# How does an antibody Fv hold the target FtsK?

What is the target? It is a domain-sized stretch of the cell division protein FtsK from Pseudonocardiaceae; FtsK is best known as a motor that moves DNA during bacterial division.

Target sequence: MDDVEGSTLLADIASIFGADEDKLWSETVVSRLAELRPSVYGPWAEQESKAMAAQLAATLKPYGVRTGQVWGTDSATGKGANRRGITRDDITGAITDGD

What is the starting design? It is an antibody Fv, a heavy and a light variable domain, with residues numbered sequentially along each chain.

Starting design: VH: QVQLQQSDAELVKPGASVKISCKASGYTFDMGLIHWVKQKPEQGLEWIGYIISFINFPKYNEKFKGKATLTADKSSSTAYMQLNSLTSEDSAVYFCKMQFPGYWGQGTTLTVSS VL: DIVMTQSQKFMSTSLGNRVSVTCKASQNVGGLVAWFQQKPGQSPKTLIYSASYRHSGVPDRFTGSGSGTDFTLTINNVQSEDLAEYFCQQEYSLPYTFGGGTKLEIK

Structure prediction before any mutation:
């Protein structure tokens, strides 16, 4: 229903990284995007974590951004995990390459 | 809370340059994108561009390439817009705005007078 | 560039009425529209983001609707402090263009 153009998508993702965050799990990215633009990204966040990661990966593929394993700590359980995610550098690299 | 404070109004002569600042304060400056907007009373609002503060990288509306130069200094949490070769057509109020949350600066009035 | 058209430049209403400000995009912009309020002598203030979501601190009487090309800002129970100019902006693709504005006057 609601599309997002690639330059806006990449800018949106860049905007939701915190200053001290160089990488994020895909589920964190999707959750923050859904807060930023609920009418566009809200449906993405209504899915299970694996589906969120798949959605993000498929959407970023045309822009040359690949998801990869990202180490993080689950705030709910305190346990470390590798999950699909992205780095800030991959996003900003895609933005600068398209210049 | 987050605030964007812009530099004071400027009165300048044609041909000069000015540099307008936009200082972010508060605990959420880490959003990273600052937009710039021009407002003339008869022509409404125009989007100038944004700056990705973390890598000091701008994106411009093509209309403003060569007129505006966007930069950022993340150590001082300040974004800048330089306007070159000023003419009366550049007289306007200029705003900075955060990408998210969508807070606006108070505006900087530029008057270019011959 | 995507053109955002606010066909009514001026609107008049009375206190307590309901008024609707419209904005039409020259192409599909999905739900990537924001609405801003600018009172005389002030900077713009974000009212609505993502077509229909209120920014923090915005009263419930402001509602946004629409998707695709046709968008509406509705002000219910108009108050005297709603005297302002209202702008839409598409955030779908660069450059992020604004509508021409609609000035709301209160009789």
């Amino acid at each position: 229903m609601d599309d997002v153009e690639g330059s806006t998508l990449l800018a949106d993702i860049a905007s939701i990284f915190g200053a001290d965050e160089d990488k994020l799990w895909s589920e964190t990215v999707v959750s923050r995007l859904a807060e930023l633009r609920p009418s566009v990204y809200g449906p993405w966040a209504e899915q299970e974590s694996k589906a969120m990661a798949a959605q993000l990966a498929a959407t970023l593929k045309p822009y040359g951004v690949r998801t990869g394993q990202v180490w993080g700590t689950d705030s709910a359980t305190g346990k470390g995990a590798n999950r699909r995610g992205i780095t800030r550098d991959d996003i900003t690299g895609a933005i600068t390459d398209g210049d | 809370q987050v605030q964007l404070q812009q530099s004071d109004a400027e009165l300048v002569k044609p041909g000069a340059s000015v540099k307008i600042s936009c200082k972010a304060s508060g605990y959420t400056f880490d959003m990273g994108l600052i937009h710039w907007v021009k407002q003339k009373p008869e022509q409404g609002l125009e989007w100038i561009g944004y700056i990705i503060s973390f890598i000091n990288f701008p994106k411009y509306n093509e209309k403003f390439k060569g007129k505006a130069t966007l930069t950022a200094d993340k150590s001082s949490s300040t974004a800048y817009m330089q306007l070159n070769s000023l003419t009366s057509e550049d007289s306007a109020v200029y705003f900075c705005k955060m990408q998210f949350p969508g807070y606006w600066g108070q505006g900087t009035t530029l008057t270019v007078s011959s | 560039d995507i053109v955002m058209t606010q066909s009514q430049k001026f609107m008049s209403t009375s206190l307590g009425n309901r008024v609707s400000v419209t904005c039409k995009a020259s192409q599909n912009v999905g739900g990537l529209v924001a609405w801003f309020q600018q009172k005389p002598g002030q900077s713009p203030k974000t009212l609505i983001y993502s077509a229909s979501y209120r920014h923090s601190g915005v009263p419930d009487r402001f509602t946004g609707s629409g998707s695709g090309t046709d968008f509406t800002l509705t002000i219910n129970n108009v108050q005297s402090e709603d005297l302002a100019e209202y702008f839409c902006q598409q955030e779908y693709s660069l450059p992020y263009t604004f509508g021409g504005g609609t000035k709301l006057e209160i009789k």

Are the results measured? No: every structure and every binding outcome here is computed, not observed in an experiment.

How does the starting design sit? In the model, heavy L33 rests among target A11, A14 and S15, while heavy F57 and K59 reach target I95 and D99, K59 through a salt bridge. Heavy F100 meets target L36. The light chain covers target P38 and S39 with Y49, S50 and Y53, pairs E91 with target R37, and lays Y92 over target V4 and E5. This design is the first reference; each mutant is compared with the reference of its moment.

## 1. Light Y49M + S50W

What if light Y49 becomes methionine and its neighbor S50 becomes tryptophan? In the reference, Y49 lies on target L36 and P38. S50 touches target R37 and hydrogen-bonds to S39 through both its backbone and its side chain.

This mutant is less likely to bind, by the model, so the reference stays. M49 has no lasting contact, and W50 spreads over target L36, R37 and P38 without any hydrogen bond to S39. Losing that polar pairing probably matters, though the two mutations can't be separated.

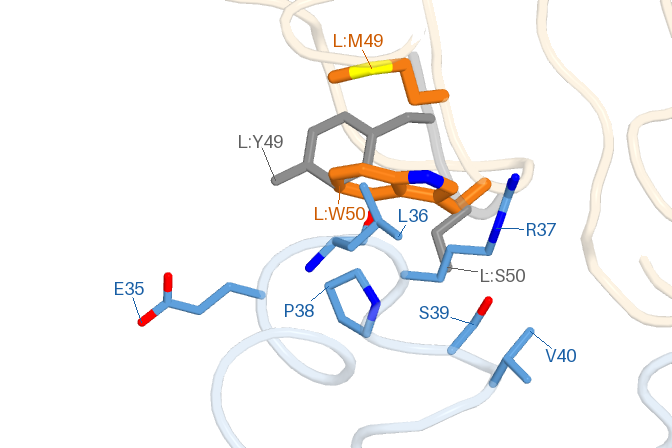
Light Y49M and S50W, with target residues L36, R37, P38 and S39 among those drawn; the old side chains are gray, the new ones orange and the target's residues blue. Dashes in these pictures mark polar contacts in a single prediction; the text goes by what most predictions agree on, which may be fewer bonds.

## 2. Light Y49I + S50Y

Would isoleucine at light Y49 and tyrosine at light S50 suit the same patch? The old residues are those just described: an aromatic ring on target L36 and P38, and a small serine bonded to target S39.

By the model, this mutant is far less likely to bind, and the reference is kept. The prediction doesn't settle on a dependable placement, so there are no new contacts to interpret. Bulk in place of the small serine may be part of the trouble.

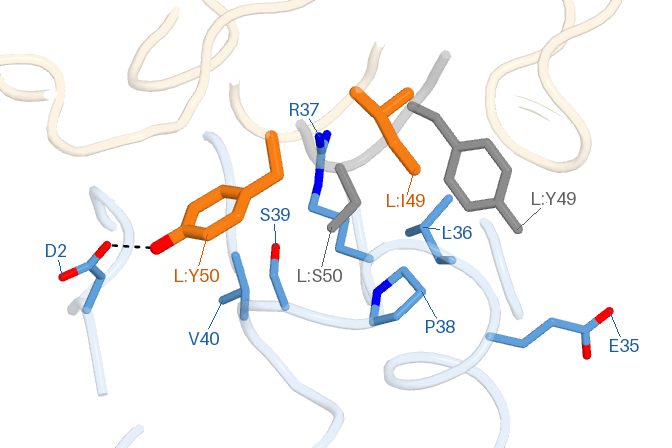
Light Y49I and S50Y, drawn with target residues including L36, R37, P38 and S39.

## 3. Light L32D + Y92F

What do an aspartate at light L32 and a phenylalanine at light Y92 do? L32 sits against target V4, R37 and V40. Y92 covers target V4 and E5, and its backbone hydrogen-bonds to T8.

The model rates the mutant less likely to bind, and it is not carried forward. F92 keeps all of Y92's listed contacts, whereas D32 makes only glancing ones, to target D3, V4, R37 and V40. An acid beside the acidic D3 is a plausible cost, but the pair was tested together. The salt bridge from heavy K59 to target D99 also disappears.

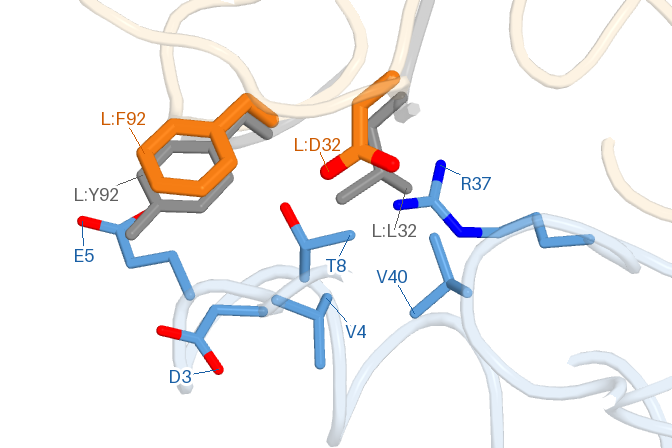
Light L32D and Y92F, with target residues D3, V4, E5, T8, R37 and V40.

## 4. Heavy F54Y

Does a hydroxyl on heavy F54 change anything? The phenylalanine lies against target R88.

As a tyrosine, it leaves the mutant about as likely to bind, by the model, and the reference stays. Y54 still rests on R88. Both side chains are large and aromatic, which probably explains why so little shifts.

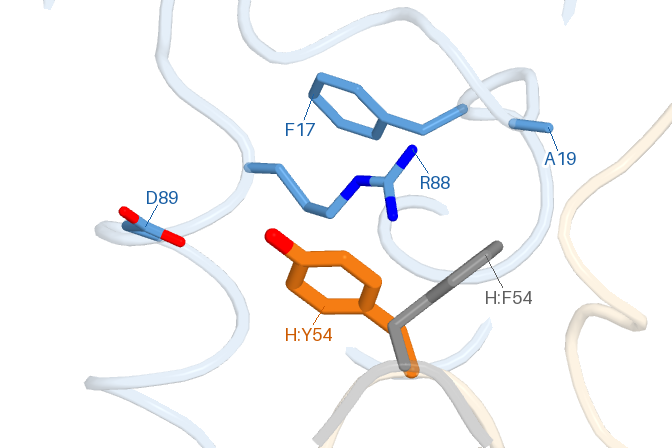
Heavy F54Y, with target residues F17, A19, R88 and D89.

## 5. Light S50T

Can light S50 take one more methyl group? This mutation tests the position alone, where serine touches target R37 and makes its hydrogen bonds to S39.

Threonine makes the mutant less likely to bind, by the model, so serine remains in the reference. T50 touches target R37 and P38, but none of the hydrogen bonds to S39 survives. Threonine also has a hydroxyl, so the added size is the likelier cause.

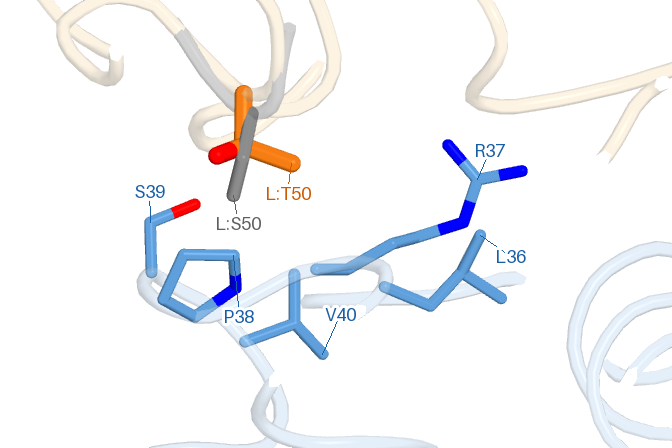
Light S50T, with target residues L36, R37, P38, S39 and V40.

## 6. Light Y92V

How much does the ring of light Y92 matter? It covers target V4 and E5, while the residue's backbone bonds to T8.

With valine there, the mutant is less likely to bind, by the model, and the reference is unchanged. V92 keeps the backbone hydrogen bond to T8 but no longer reaches V4 or E5. The smaller side chain probably leaves that surface uncovered. Light E91 also loses its backbone bond to T8.

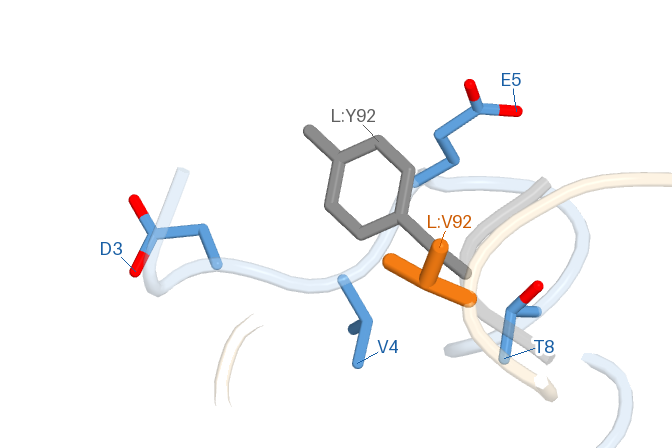
Light Y92V, with target residues D3, V4, E5 and T8.

## 7. Heavy D30S + P58G

What follows when heavy D30 becomes serine and heavy P58 becomes glycine? D30 lies against target A19; P58 has no steady contact with the target.

By the model, this mutant is more likely to bind, and it becomes the new reference. S30 only brushes target S15, F17 and G18, and G58 still touches nothing steadily. Heavy Q99 gains a hydrogen bond to target S15. These contacts don't clearly explain the gain, and neither mutation can claim it alone.

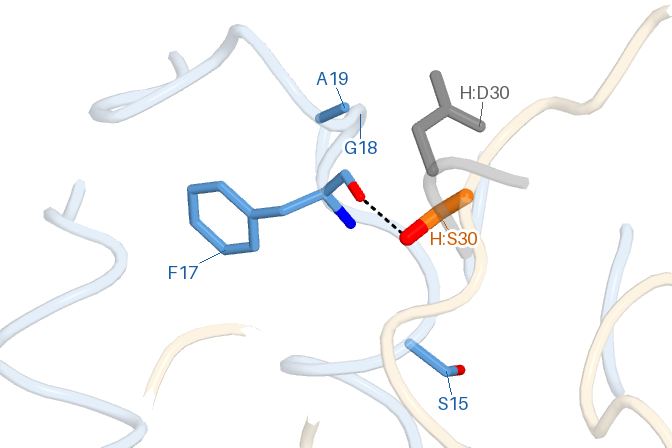
Heavy D30S, with target residues S15, F17, G18 and A19.

## 8. Light L32Y + S50Y

Would two tyrosines, at light L32 and light S50, grip better? L32 lies on target V4, R37 and V40; S50 touches R37 and P38 and is hydrogen-bonded to S39.

The mutant is far less likely to bind, by the model, and the reference stands. Y32 meets target T8, R37 and V40, while Y50 rests on S39 and V40 without the hydrogen bonds. Nearby, light Y92 loses V4 and light Y96 loses its hydrogen bond to T8. Two bulky rings probably crowd this region, though their shares are unknown.

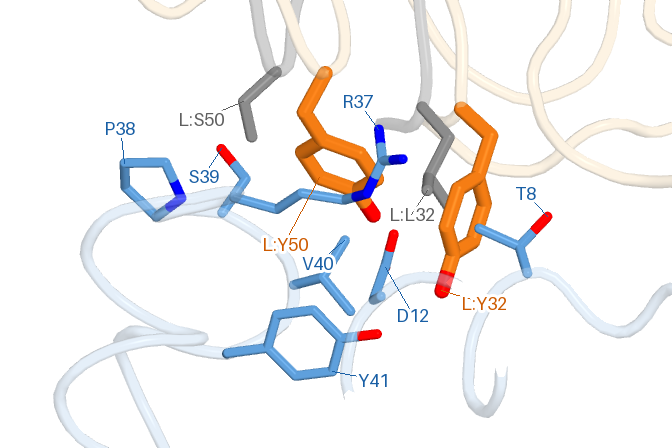
Light L32Y and S50Y, with target residues including T8, R37, P38, S39 and V40.

## 9. Heavy F54N + light E91L

What if heavy F54 turns polar, as asparagine, while light E91 turns greasy, as leucine? F54 rests on target R88. E91 forms a salt bridge with target R37, and its backbone bonds to T8.

Less likely to bind, by the model, this mutant leaves the reference in place. N54 gains hydrogen bonds to the backbone of target A14 and F17, but L91 makes only slight contact with R37. Leucine has no charge to pair with that arginine, a likely loss, although the joint test can't isolate it.

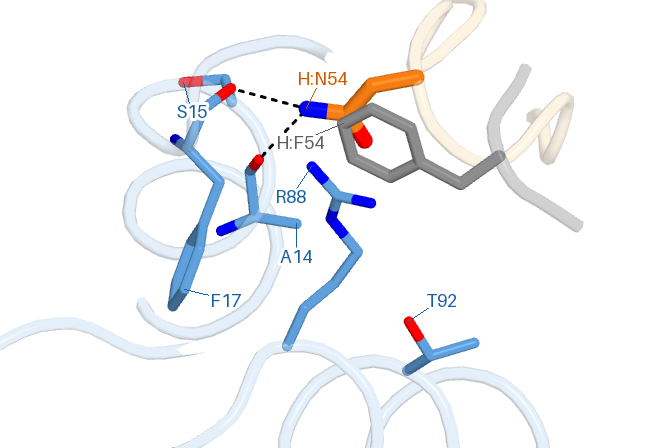
Heavy F54N, with target residues A14, S15, F17, R88 and T92.

## 10. Light Y53L

Can leucine stand in for light Y53? The tyrosine covers target P38 and S39.

By the model, the mutant is less likely to bind, and tyrosine stays in the reference. L53 still touches P38 but not S39. Light Y49 also loses P38, and light S50 loses its contact with R37. The smaller, non-aromatic side chain probably covers this patch less well.

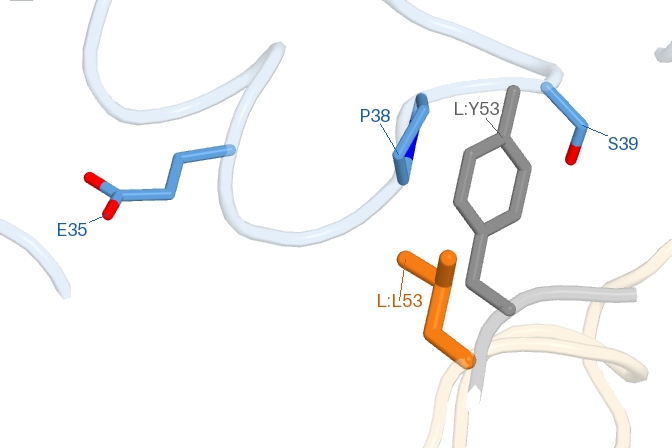
Light Y53L, with target residues E35, P38 and S39.

## 11. Heavy L33W + light S50L

How does the interface take tryptophan at heavy L33 together with leucine at light S50? L33 sits among target A11, A14 and S15; S50 holds S39 through hydrogen bonds.

The outcome is a mutant far less likely to bind, by the model, so the reference is kept. No reliable placement emerges, and no contacts can be read. Both mutations add bulk, and leucine can't replace serine's polar side chain; either could contribute.

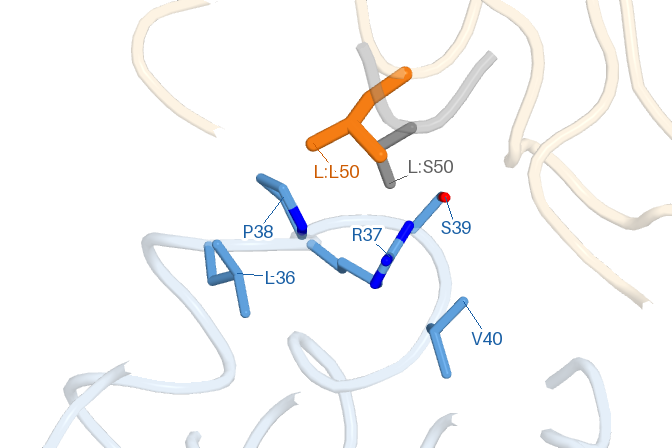
Light S50L, with target residues L36, R37, P38, S39 and V40.

## 12. Light S93T

Does threonine at light S93 alter the edge near target E5? The serine simply rests against that residue.

The mutant is about as likely to bind, by the model, and isn't carried forward. T93 keeps the contact and adds a hydrogen bond to E5. Elsewhere, heavy K74 comes near target R88, placing two positive charges close together, which may offset the gain.

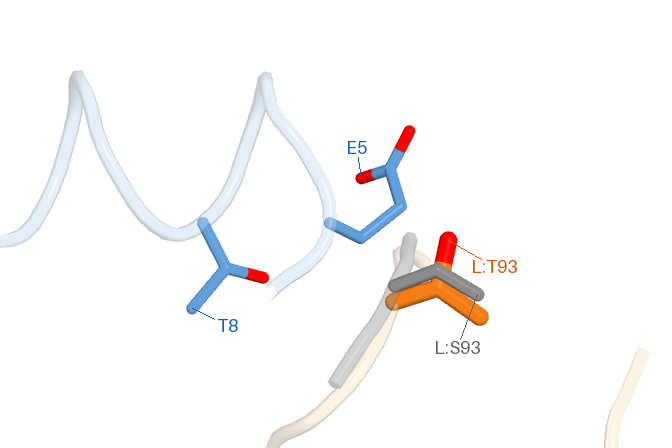
Light S93T, with target residues E5 and T8.

## 13. Heavy F100R + light L94E

What happens with arginine at heavy F100 and glutamate at light L94? F100 lies on target I16, E35 and L36, and L94 on target S7.

By the model, binding is about as likely as before, and the reference remains. R100 keeps I16 and L36 but comes near target R32, a like charge. E94 only grazes E5 and S7. Heavy K59 gains contact with D99, so small gains and losses may cancel.

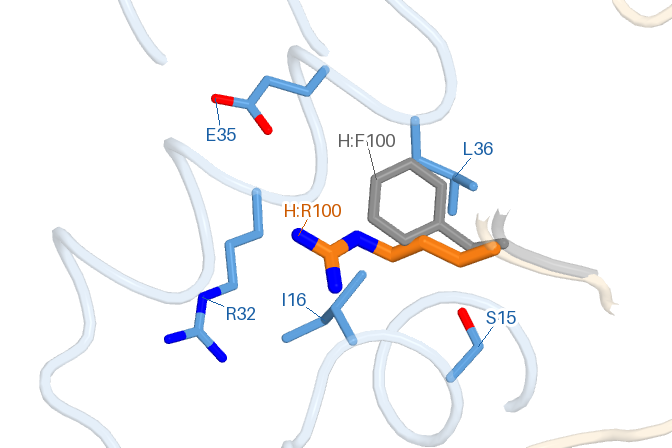
Heavy F100R, with target residues S15, I16, R32, E35 and L36.

## 14. Heavy L33F + I52V

Can heavy L33 become phenylalanine while heavy I52 shrinks to valine? L33 touches target A11, A14 and S15; I52 touches I95.

This mutant is less likely to bind, by the model, and the reference stays. F33 keeps the two alanines but loses S15, and V52 has no steady contact. Valine is probably too short to reach I95, but the phenylalanine may also contribute.

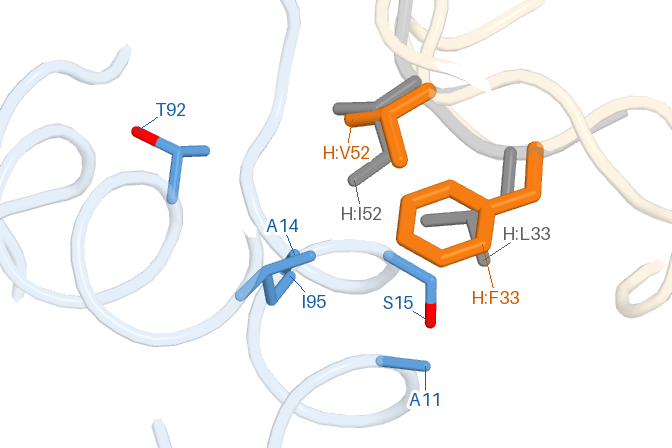
Heavy L33F and I52V, with target residues A11, A14, S15, T92 and I95.

## 15. Light L32N

What does asparagine do at light L32? The leucine rests on target V4, R37 and V40.

The mutant is more likely to bind, by the model, and becomes the new reference. N32 gives up those contacts and hydrogen-bonds to the backbone of target D3. Light Y92 now also touches D3 and forms a backbone hydrogen bond with E5. A polar, uncharged side chain probably suits this acidic stretch, and the gain comes despite the loss of heavy Q99's bond to S15.

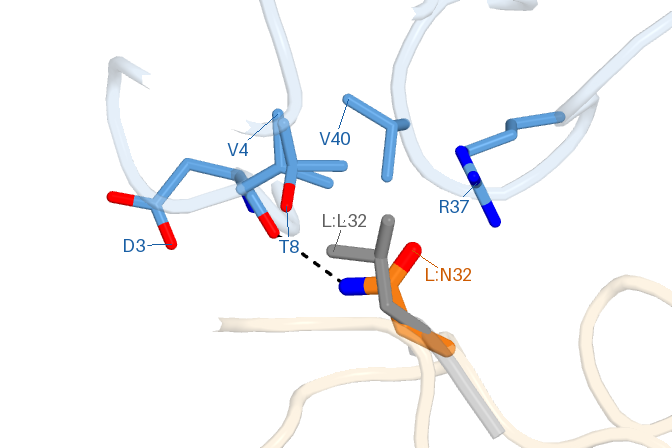
Light L32N, with target residues D3, V4, T8, R37 and V40.

## 16. Light G30D

Would an aspartate help at light G30, next to the same stretch? The glycine only skims target D2.

By the model, the mutant is about as likely to bind, leaving the reference as it is. D30 hydrogen-bonds to the backbone of target D3 but lies close to D2, another acid. Light E91 also exchanges its salt bridge with R37 for a backbone hydrogen bond. The new bond may be offset by these costs.

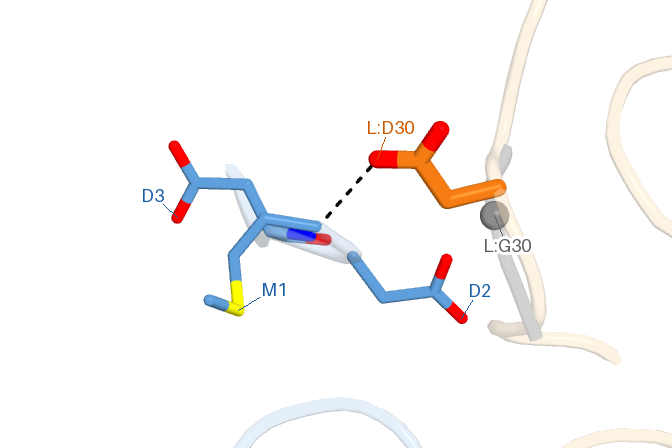
Light G30D, with target residues M1, D2 and D3.

## 17. Heavy F57V + F100P

What if two heavy-chain phenylalanines shrink, F57 to valine and F100 to proline? F57 lies on target I95, T96 and D99; F100 on E35 and L36.

This mutant is more likely to bind, by the model, and becomes the reference. V57 rests on T92 and I95, P100 on S15 and L36. Heavy M31 gains I16 and F17, and heavy S30 forms a backbone hydrogen bond with A19. Smaller side chains may allow a closer fit, but the credit is shared.

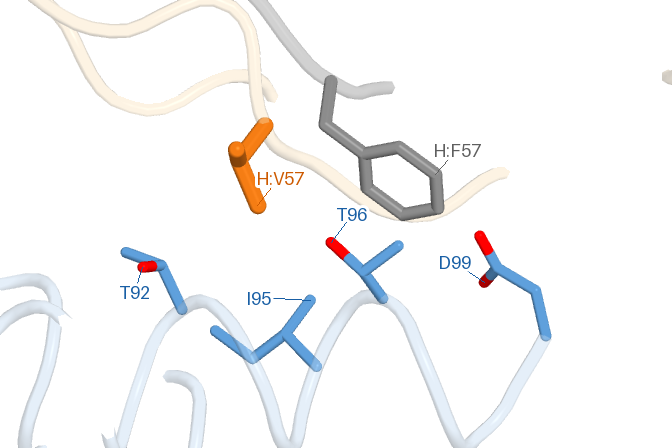
Heavy F57V, with target residues T92, I95, T96 and D99.

## Which design is the overall best?

It is the last mutant, which carries heavy D30S, P58G, F57V and F100P with light L32N. By the model, it is far more likely to bind than the starting design.

Final design: VH: QVQLQQSDAELVKPGASVKISCKASGYTFSMGLIHWVKQKPEQGLEWIGYIISFINVGKYNEKFKGKATLTADKSSSTAYMQLNSLTSEDSAVYFCKMQPPGYWGQGTTLTVSS VL: DIVMTQSQKFMSTSLGNRVSVTCKASQNVGGNVAWFQQKPGQSPKTLIYSASYRHSGVPDRFTGSGSGTDFTLTINNVQSEDLAEYFCQQEYSLPYTFGGGTKLEIK

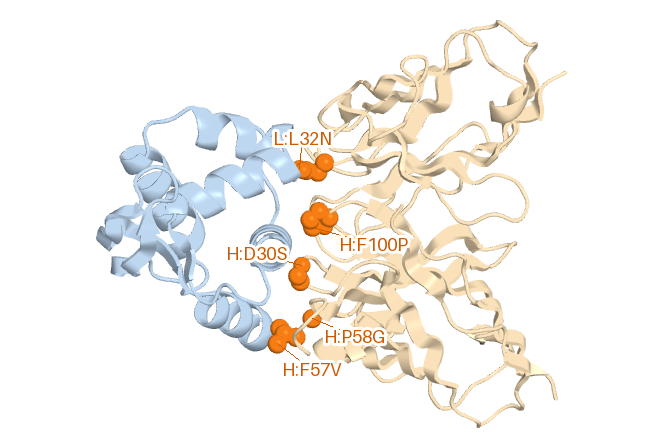
The whole final complex, with the target in pale blue, the binder in pale orange and the side chains that differ from the start as orange spheres.

## What does this target want from a binder?

On the light chain, the predictions favor a small serine at S50, beside target S39: every larger replacement fares worse, including threonine alone. They favor aromatic rings at Y53, over P38, and at Y92, over V4 and E5. At position 32, asparagine does best; aspartate and tyrosine do worse, though only in company with other mutations. An acid at E91 fits target R37, a lesson softened by its joint test.

On the heavy chain, leucine at L33 suits the small residues A11, A14 and S15; both larger rings fare worse, but never alone. K59 pairs with target D99. An aromatic at F54 fits near R88, and tyrosine serves about as well as phenylalanine. Compact side chains at V57 and P100 belong to the best design, without separate proof for either.

What should be avoided? Mostly bulk beside S39, loss of the rings over V4, E5 and P38, and, more tentatively, extra acids near D2 and D3.